# Mutating an antibody Fv against the S1 domain of initiation factor 2 alpha

The target was the S1 motif domain of translation initiation factor 2 subunit alpha from Thermoplasma acidophilum. The site consisted mainly of two loops, each carrying an aromatic side chain, and the helical and strand residues beside them.

Target sequence: GDLVVVKITEVKNFGANGVLEEYPGVEGYIHISEVATGWVKHIRSYLREGQRVVCKVIGVNPERKVVDLSLK

Starting Fv: VH: QVQLVESGGGVVRPGRSLRLSCAASGFTFNSYADNWVRQAPGKGLEWVAYIIVHSGGKYYRDSVKGRFTISRDDSKNTLYLQMNSLRTEDTAVYYCARVEMVRRPDGDYITVMSVWGLGTTVTVSS VL: DIVMTQSPLSLSVTPGEPASISCRSSQSLQDSEGYSLLDWYLQKPGHSPQLLIYLASNRLSGVPDRFSGSGSGTEYTLKISRVEAEDVGVYYCMQTYDDTLTFGQGTKLEIK

Structure prediction before any mutation:
């Protein structure tokens, strides 16, 4: 549930990958359904590679060192 | 190619319930959201509800909130609309419509409501 | 709710001639990046609706290039450069800006 600063590294069809700048070596993923409420028409309206965004942590996969993130 | 087939329509008295189903066939790996859209006899299109496939977020038109519930069974690739406390103004053909992720020629991705079912008829009359 | 108003509500066109359908929204449909969150649908007689244009001006794959969309803010237009018999039906605009989706009332296109 904590807020983290994420630098977006790749925008994909169903989401975006990023790195948690406060936690070196930890990656995050924002699924398109977590980008905004309602129907997201175009993910790049919200996220671009290189962008820094503040996200809420909504899940953790410690085996892969990947956190699930939300902009909502 | 994805195909959508609705079922569960019928003729019922006001105050009763019906459950509509929409079965999807074909590959659905690009599925983003599912909608119910209705059309009263001789009238235009009216959006009813949608559900976001991944998050399960649900959105309803005001006139059906508290009476209708949209849901999905992912294992059966089936969309549902539970319609309670039916009223004569709910009489319509009900379509399911799927929002898919598509890749544009420029390489960008967008979500579009591009796949529609054939419709199932609900008649609410005394 | 965002009100979508179409004009005309009915249109009779000689085959081969152009047609133009307008859609006005009660508020701007542009997001913060300038995209217009408006789609156009066609419902042919006896059929379910089909998507033609998304984000105001983009044709869905397989839609003939005689269909074009334009507009911004609160005013949008669908044009058919040369109407064919298969274009007969009811055209609807729909906004996706709000969480509650709304259609225009429809424009019936007929052949003279």
């Amino acid at each position: 549930g904590d807020l983290v600063v994420v630098k977006i590294t790749e925008v994909k069809n169903f989401g975006a990958n990023g790195v948690l700048e406060e936690y070196p070596g930890v990656e995050g993923y924002i699924h398109i359904s977590e980008v905004a409420t309602g129907w997201v028409k175009h993910i790049r309206s919200y996220l671009r590679e290189g962008q820094r965004v503040v996200c809420k942590v909504i899940g953790v996969n410690p085996e892969r060192k990947v956190v699930d993130l939300s902009l909502k | 190619q994805v195909q959508l087939v609705e079922s569960g329509g019928g003729v019922v008295r006001p105050g009763r319930s019906l459950r509509l189903s929409c079965a999807a066939s074909g590959f659905t790996f690009n599925s983003y959201a599912d909608n119910w859209v209705r059309q009263a006899p001789g009238k235009g299109l009216e959006w009813v509800a949608y559900i976001i496939v991944h998050s399960g977020g649900k959105y309803y038109r005001d006139s059906v909130k508290g009476r209708f519930t949209i849901s999905r069974d992912d294992s059966k690739n089936t969309l549902y609309l539970q319609m309670n406390s039916l009223r004569t103004e709910d009489t319509a053909v009900y379509y399911c419509a799927r929002v898919e992720m598509v890749r544009r020629p420029d390489g960008d991705y967008i979500t579009v409501m591009s796949v529609w079912g054939l419709g199932t008829t609900v008649t609410v009359s005394s | 709710d965002i009100v979508m108003t179409q004009s005309p509500l009915s249109l009779s066109v000689t085959p081969g001639e152009p047609a133009s359908i307008s859609c006005r929204s009660s508020q701007s449909l542009q997001d913060s990046e300038g995209y217009s969150l408006l789609d156009w649908y066609l419902q042919k007689p006896g059929h379910s609706p089909q998507l033609l244009i998304y984000l105001a001006s983009n044709r869905l794959s397989g839609v003939p290039d005689r269909f074009s969309g334009s507009g911004s803010g609160t005013e949008y237009t669908l044009k058919i450069s040369r109407v064919e018999a298969e274009d007969v039906g009811v055209y609807y605009c729909m906004q996706t800006y709000d969480d509650t989706l709304t259609f225009g009332q429809g424009t019936k296109l007929e052949i003279k």

All structures and binding effects here were computed, with nothing measured at the bench. Numbering runs sequentially along each chain and follows no antibody scheme. Binder residues are labelled heavy or light.

In the starting model, target W39 lay among residues from both antibody chains, and the backbone around it made hydrogen bonds to the heavy chain. Target K41, H42 and R44 met the light chain and CDR-H3, which also reached target N13 and F14 on the other loop. Each mutant was built on and compared with the template, meaning the best design up to that point.

## Heavy Y109L/T111V

Owing to heavy Y109L/T111V, the complex was predicted to weaken greatly. In CDR-H3, heavy Y109 had rested against target N13, while heavy T111 had hydrogen-bonded to target W39 and the backbones of V40 and K41.

The mutant could not be placed reliably, so there were no new contacts to compare. Valine has threonine's shape without its hydroxyl, which makes lost hydrogen bonding a plausible cause, but the two mutations were not separated. Neither was kept.

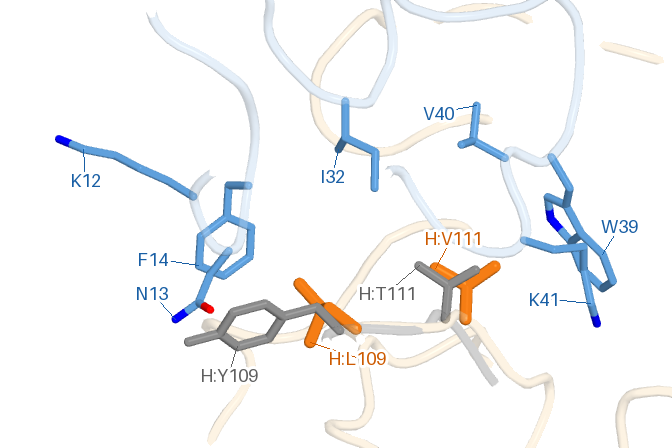
Heavy Y109L/T111V, with old side chains in gray, new ones in orange, and target K12, N13, F14, I32, W39, V40 and K41 in blue. These views use one predicted model apiece and draw its polar contacts as dashes; some don't hold up in repeat predictions, and the text doesn't count them.

## Heavy D108G/light D39L

My reading of the prediction was that heavy D108G/light D39L weakened binding. Heavy D108 in CDR-H3 had formed a salt bridge with target R44 and a hydrogen bond with H42, and light D39 had paired with target K41.

The glycine only grazed target R44, and the leucine found no lasting contact. Taking acidic partners away from this basic stretch probably explained the loss, although each mutation's share was unknown. The template stayed.

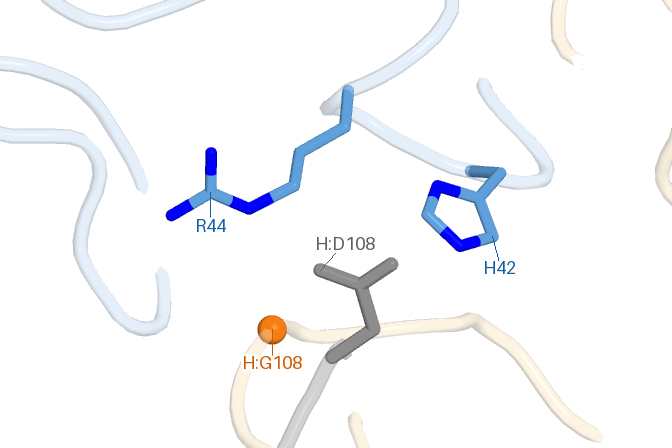
Heavy D108G with target H42 and R44.

## Heavy A33I/light M94F

Once heavy A33I/light M94F was made, the binder was expected to grip more tightly than the template. Heavy A33 in CDR-H1 had made no stable contact, whereas the larger isoleucine reached target W39. In CDR-L3, light M94 had touched that tryptophan, and the phenylalanine no longer did so consistently.

Heavy Y32 also gained packing against target F14 and S33, and the heavy S31 backbone bonded to target H31. Heavy T111 lost its packing on target W39, and light D31 its hydrogen bond to target S45. A better-seated CDR-H1 may have outweighed these losses, but neither mutation could be credited alone. Both entered the template.

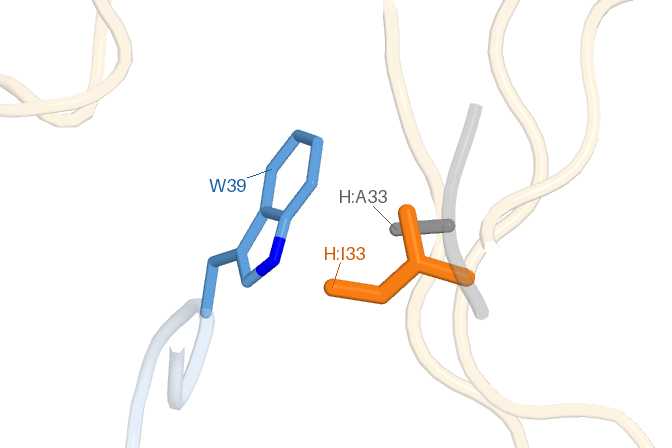
Heavy A33I with target W39.

## Heavy H54K

Heavy H54K had no appreciable effect on predicted affinity. Histidine and lysine at this CDR-H2 position both lay against target H31. Hydrogen bonds from heavy S31, Y32 and G107 disappeared, and the contacts did not explain why that cost so little. The mutation was not kept.

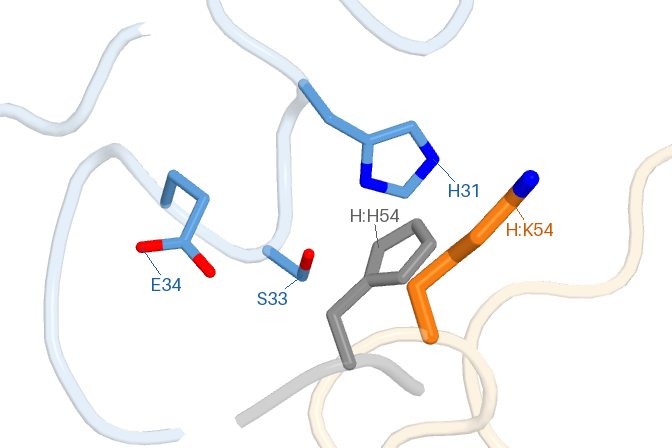
Heavy H54K with target H31, S33 and E34.

## Light D99N

With light D99N, the modelled complex held together about as before. This CDR-L3 aspartate had no regular partner on the target, and the asparagine merely brushed target G38 and W39, while heavy Y50 lost its packing against W39. The charge seemed to matter little at this fringe position, and the template was unchanged.

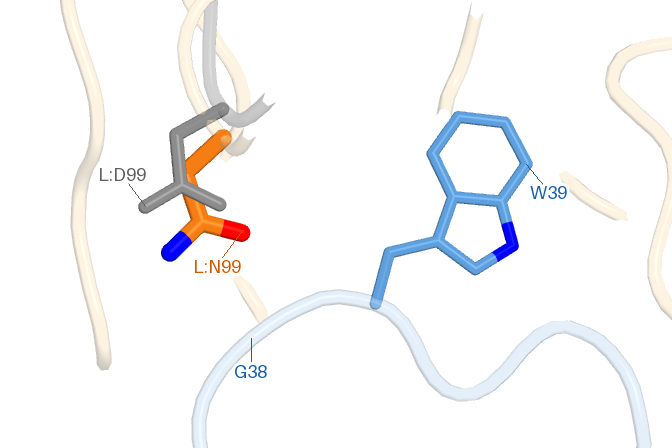
Light D99N with target G38 and W39.

## Heavy T111Y

Judging by the model, heavy T111Y weakened binding severely. The threonine had hydrogen-bonded along target W39, V40 and K41. The tyrosine instead bonded to the backbone of target N13 and leaned on F14 and I32, and heavy S31, Y32 and Y50 lost contacts too.

Tyrosine carries its hydroxyl much farther from the main chain, so it probably could not replace threonine's short-range bonds, and its bulk may have disturbed its neighbours. Threonine stayed.

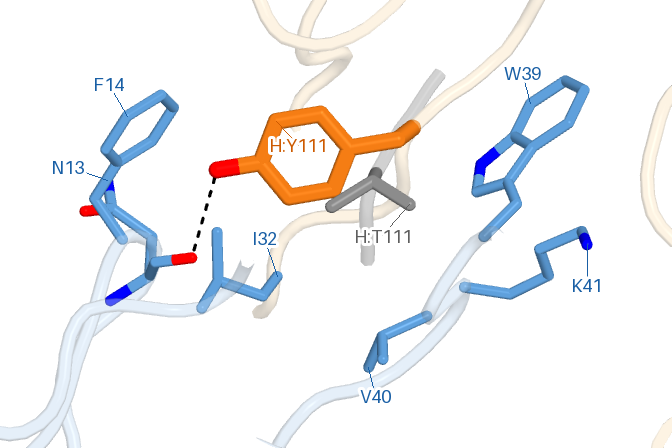
Heavy T111Y with target N13, F14, I32, W39, V40 and K41.

## Heavy N30D

With heavy N30D in place, the binder was predicted to hold the target more tightly than the template did. The CDR-H1 asparagine had only skimmed target F14 and H31, while the aspartate packed against F14.

The two side chains are nearly the same size, so the added negative charge may have suited a site rich in basic residues. No new salt bridge appeared to support that idea, however. The mutation was carried forward.

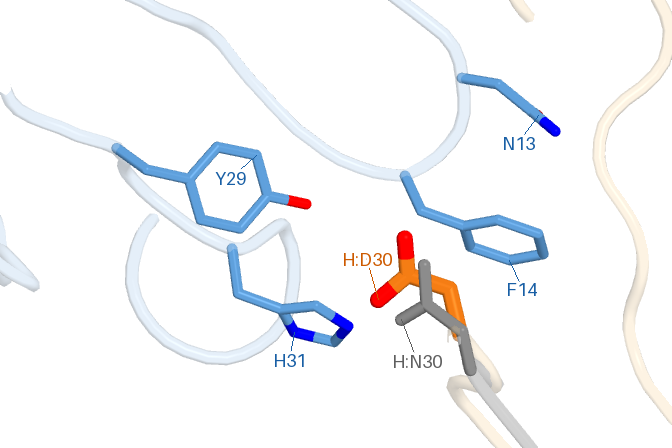
Heavy N30D with target N13, F14, Y29 and H31.

## Heavy Y50R

The computed effect of heavy Y50R on affinity was detrimental. The CDR-H2 tyrosine had packed against target W39, which the arginine hardly reached. Heavy I52, Y109 and T111 also lost contacts with target S33, N13 and K41, respectively. A flexible, charged side chain was presumably a poorer wall for the tryptophan's pocket than an aromatic ring. The mutant was dropped.

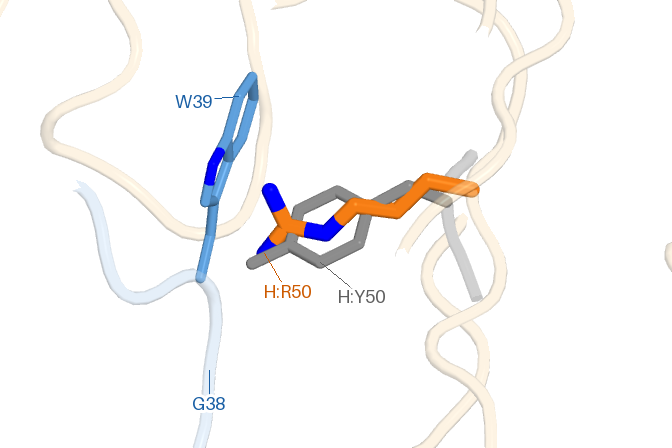
Heavy Y50R with target G38 and W39.

## Light T96V

After light T96V, the complex was predicted to be about as stable as before. The CDR-L3 threonine had touched target W39, and the similarly shaped valine touched both W39 and K41, suggesting that the hydroxyl was dispensable here. Extra contacts from heavy Y50, Y59 and I110 brought no clear benefit, and the template kept threonine.

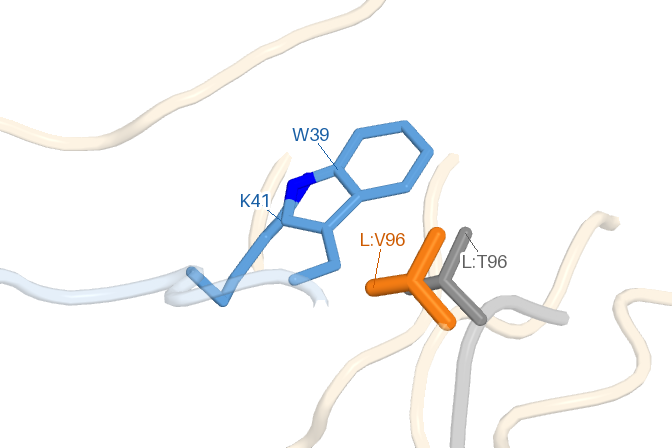
Light T96V with target W39 and K41.

## Light L37I

I took the prediction for light L37I to mean unchanged binding. Leucine and isoleucine at this CDR-L1 position both rested on target K41, whose long aliphatic stem could apparently accept either isomer. Heavy Y109 picked up a contact with target I43, but the mutation was not adopted.

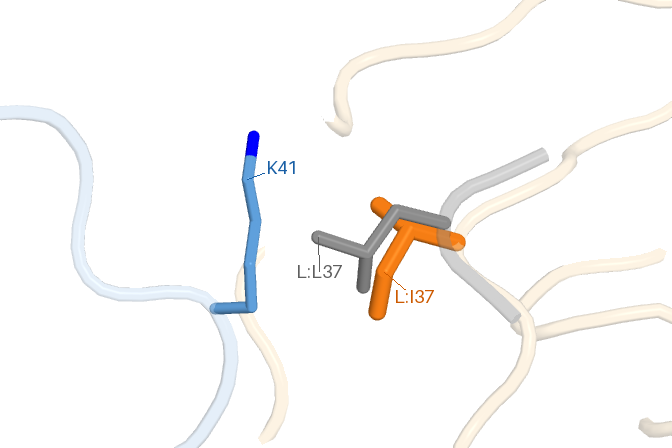
Light L37I with target K41.

## Heavy M101S

Once heavy M101S was introduced, the modelled grip was tighter than the template's. The CDR-H3 methionine had packed against target N13, F14 and I32. Serine gave up I32, kept N13 and F14, and added a hydrogen bond to the N13 backbone.

Elsewhere, heavy Y59 gained packing on target G38, and heavy T111 lost a bond to the backbone of target K41. A small polar group probably suited the loop's available backbone better than a long hydrophobic one. This mutant became the template.

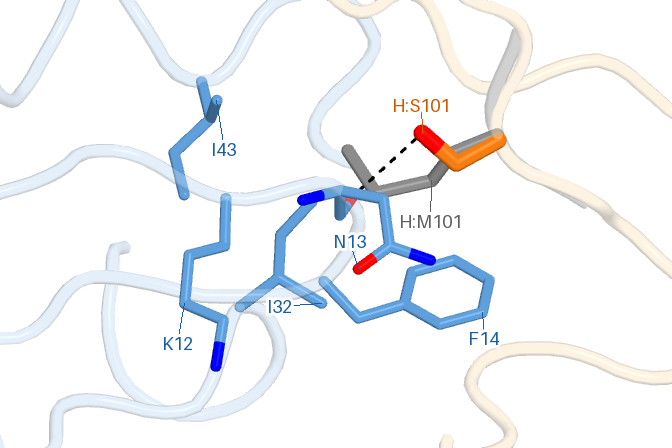
Heavy M101S with target K12, N13, F14, I32 and I43.

## Heavy H54K

On the updated template, essentially no effect on affinity was expected from heavy H54K. Lysine again took over histidine's packing against target H31, this time with no changes elsewhere. That contact apparently did not require a ring. Histidine remained.

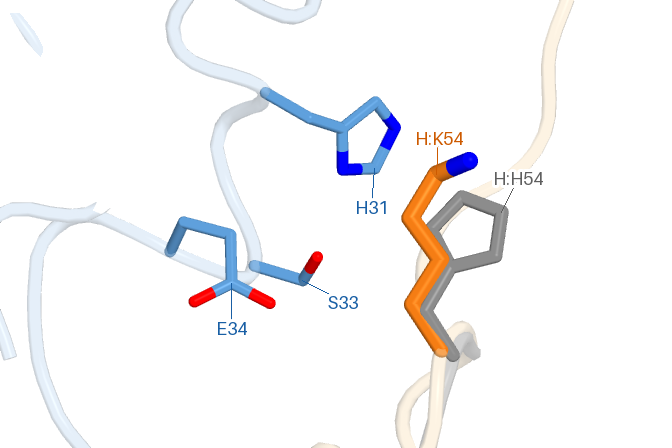
Heavy H54K beside target H31, S33 and E34.

## Heavy V53S

Heavy V53S left the computed strength of the complex about where it was. Valine and serine at this CDR-H2 position each made only glancing contact with target H31 and S33, which probably explained the indifference to polarity. The template stood.

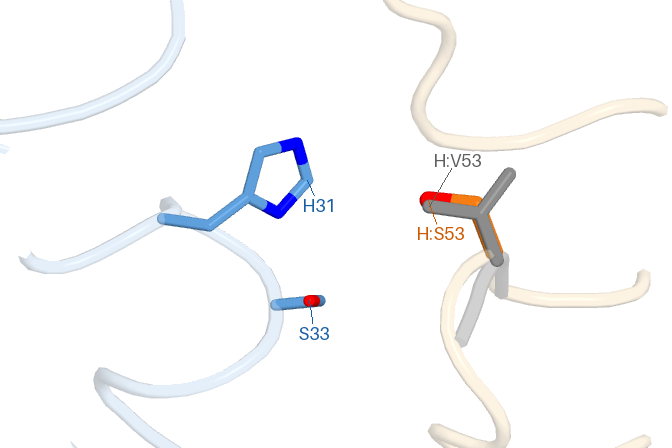
Heavy V53S with target H31 and S33.

## Heavy T111Y/V112Y

Going by the model, heavy T111Y/V112Y weakened binding. Heavy position 112 scarcely met target W39 with either side chain. Heavy Y111 packed broadly across both target loops and bonded to the N13 backbone, but lacked threonine's side-chain hydrogen bonds to target W39 and V40.

Heavy D108 gained contacts with target I43 and R44, while heavy S101 lost its hold on target N13 and heavy Y32 left target S33. The extra packing seemingly could not repay the displaced hydrogen bonds. Neither mutation was kept.

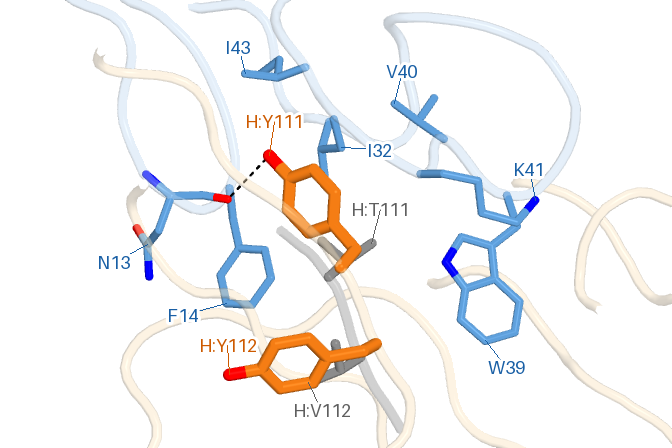
Heavy T111Y/V112Y with target N13, F14, I32, W39, V40, K41 and I43.

## Heavy V99Y/Y109F

With heavy V99Y/Y109F made, the binder was predicted to grip far more loosely than the template. Both CDR-H3 positions kept their partners: target W39 for heavy 99, and target K12 and N13 for heavy 109. However, heavy Y32 and Y59 lost their hydrogen bonds to the backbone of target G38, and heavy I52 lost target S33.

A tyrosine in place of valine may have crowded the tryptophan and shifted its loop, though a role for the missing hydroxyl at heavy 109 could not be excluded. The pair was discarded.

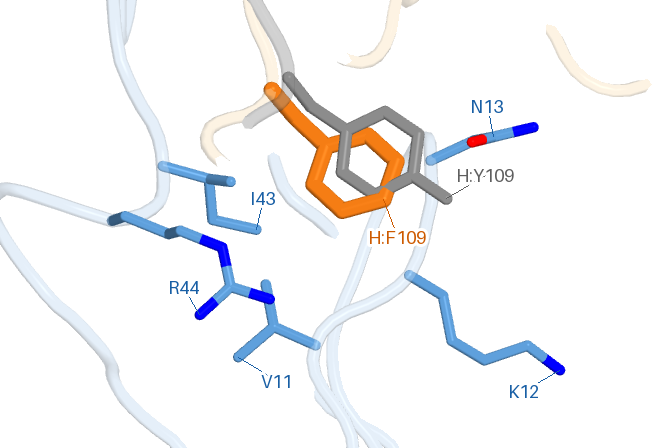
Heavy Y109F with target V11, K12, N13, I43 and R44.

## Heavy Y32M

The predicted effect of heavy Y32M on affinity was strongly detrimental. This CDR-H1 tyrosine had packed against target F14, I32, S33 and W39 while hydrogen-bonding to the backbones of G38 and V40. Methionine retained only F14 and I32. With neither ring nor hydroxyl, it probably could not bridge the two target loops. Tyrosine stayed.

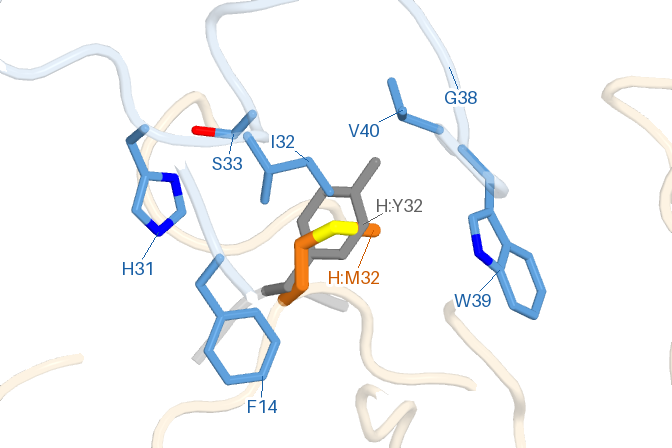
Heavy Y32M with target F14, H31, I32, S33, G38, W39 and V40.

## Light Y35F

Following light Y35F, the complex was expected to remain about as strong as before. Both rings at this CDR-L1 position lay against target H42, so the hydroxyl appeared to add little. The mutation was not carried forward.

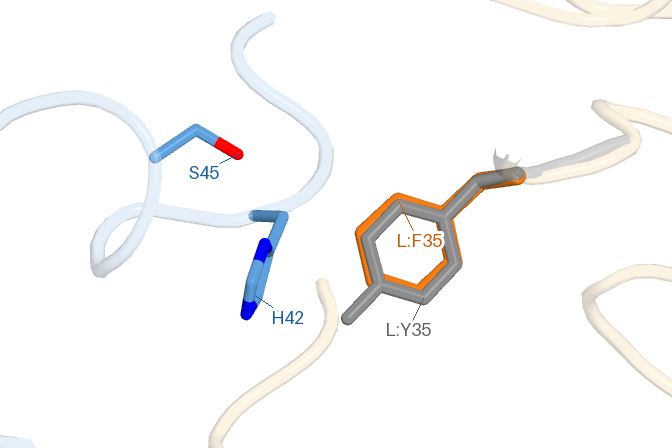
Light Y35F with target H42 and S45.

## The resulting design and what the target favored

The best design carried heavy N30D/A33I/M101S and light M94F. It was predicted to bind far better than the starting Fv, and its interface was modelled with confidence.

Final Fv: VH: QVQLVESGGGVVRPGRSLRLSCAASGFTFDSYIDNWVRQAPGKGLEWVAYIIVHSGGKYYRDSVKGRFTISRDDSKNTLYLQMNSLRTEDTAVYYCARVESVRRPDGDYITVMSVWGLGTTVTVSS VL: DIVMTQSPLSLSVTPGEPASISCRSSQSLQDSEGYSLLDWYLQKPGHSPQLLIYLASNRLSGVPDRFSGSGSGTEYTLKISRVEAEDVGVYYCFQTYDDTLTFGQGTKLEIK

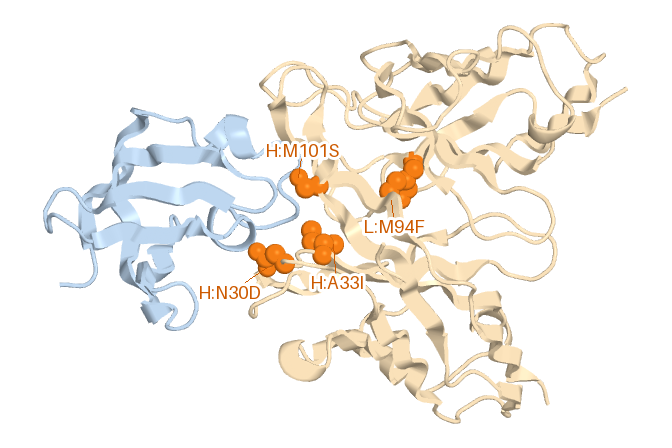
The whole final complex, with the target in pale blue, the binder in pale orange and the side chains that differ from the start as orange spheres.

The predictions favored a snug, uncharged pocket around target W39, lined by aromatic heavy Y32 and Y50, aliphatic heavy I33 and V99, and light T96 and L101. They also favored hydroxyls at the right distance from the target backbone: tyrosine at heavy 32, threonine at heavy 111 and serine at heavy 101. Aspartate was preferred to asparagine at heavy 30, beside target F14. Acidic partners for the basic stretch around target K41 and R44 looked worth keeping, although heavy D108 and light D39 were only tested together.

The substitutions tried at heavy 53 and 54 and light 35, 37, 96 and 99 made little predicted difference. The models disfavored arginine at heavy 50, methionine at heavy 32 and every mutant that replaced heavy T111. Extra bulk at heavy 99 was also suspect. Overall, they favored side chains that fitted around the tryptophan while preserving the hydrogen bonds to its loop, even where a larger residue offered more packing.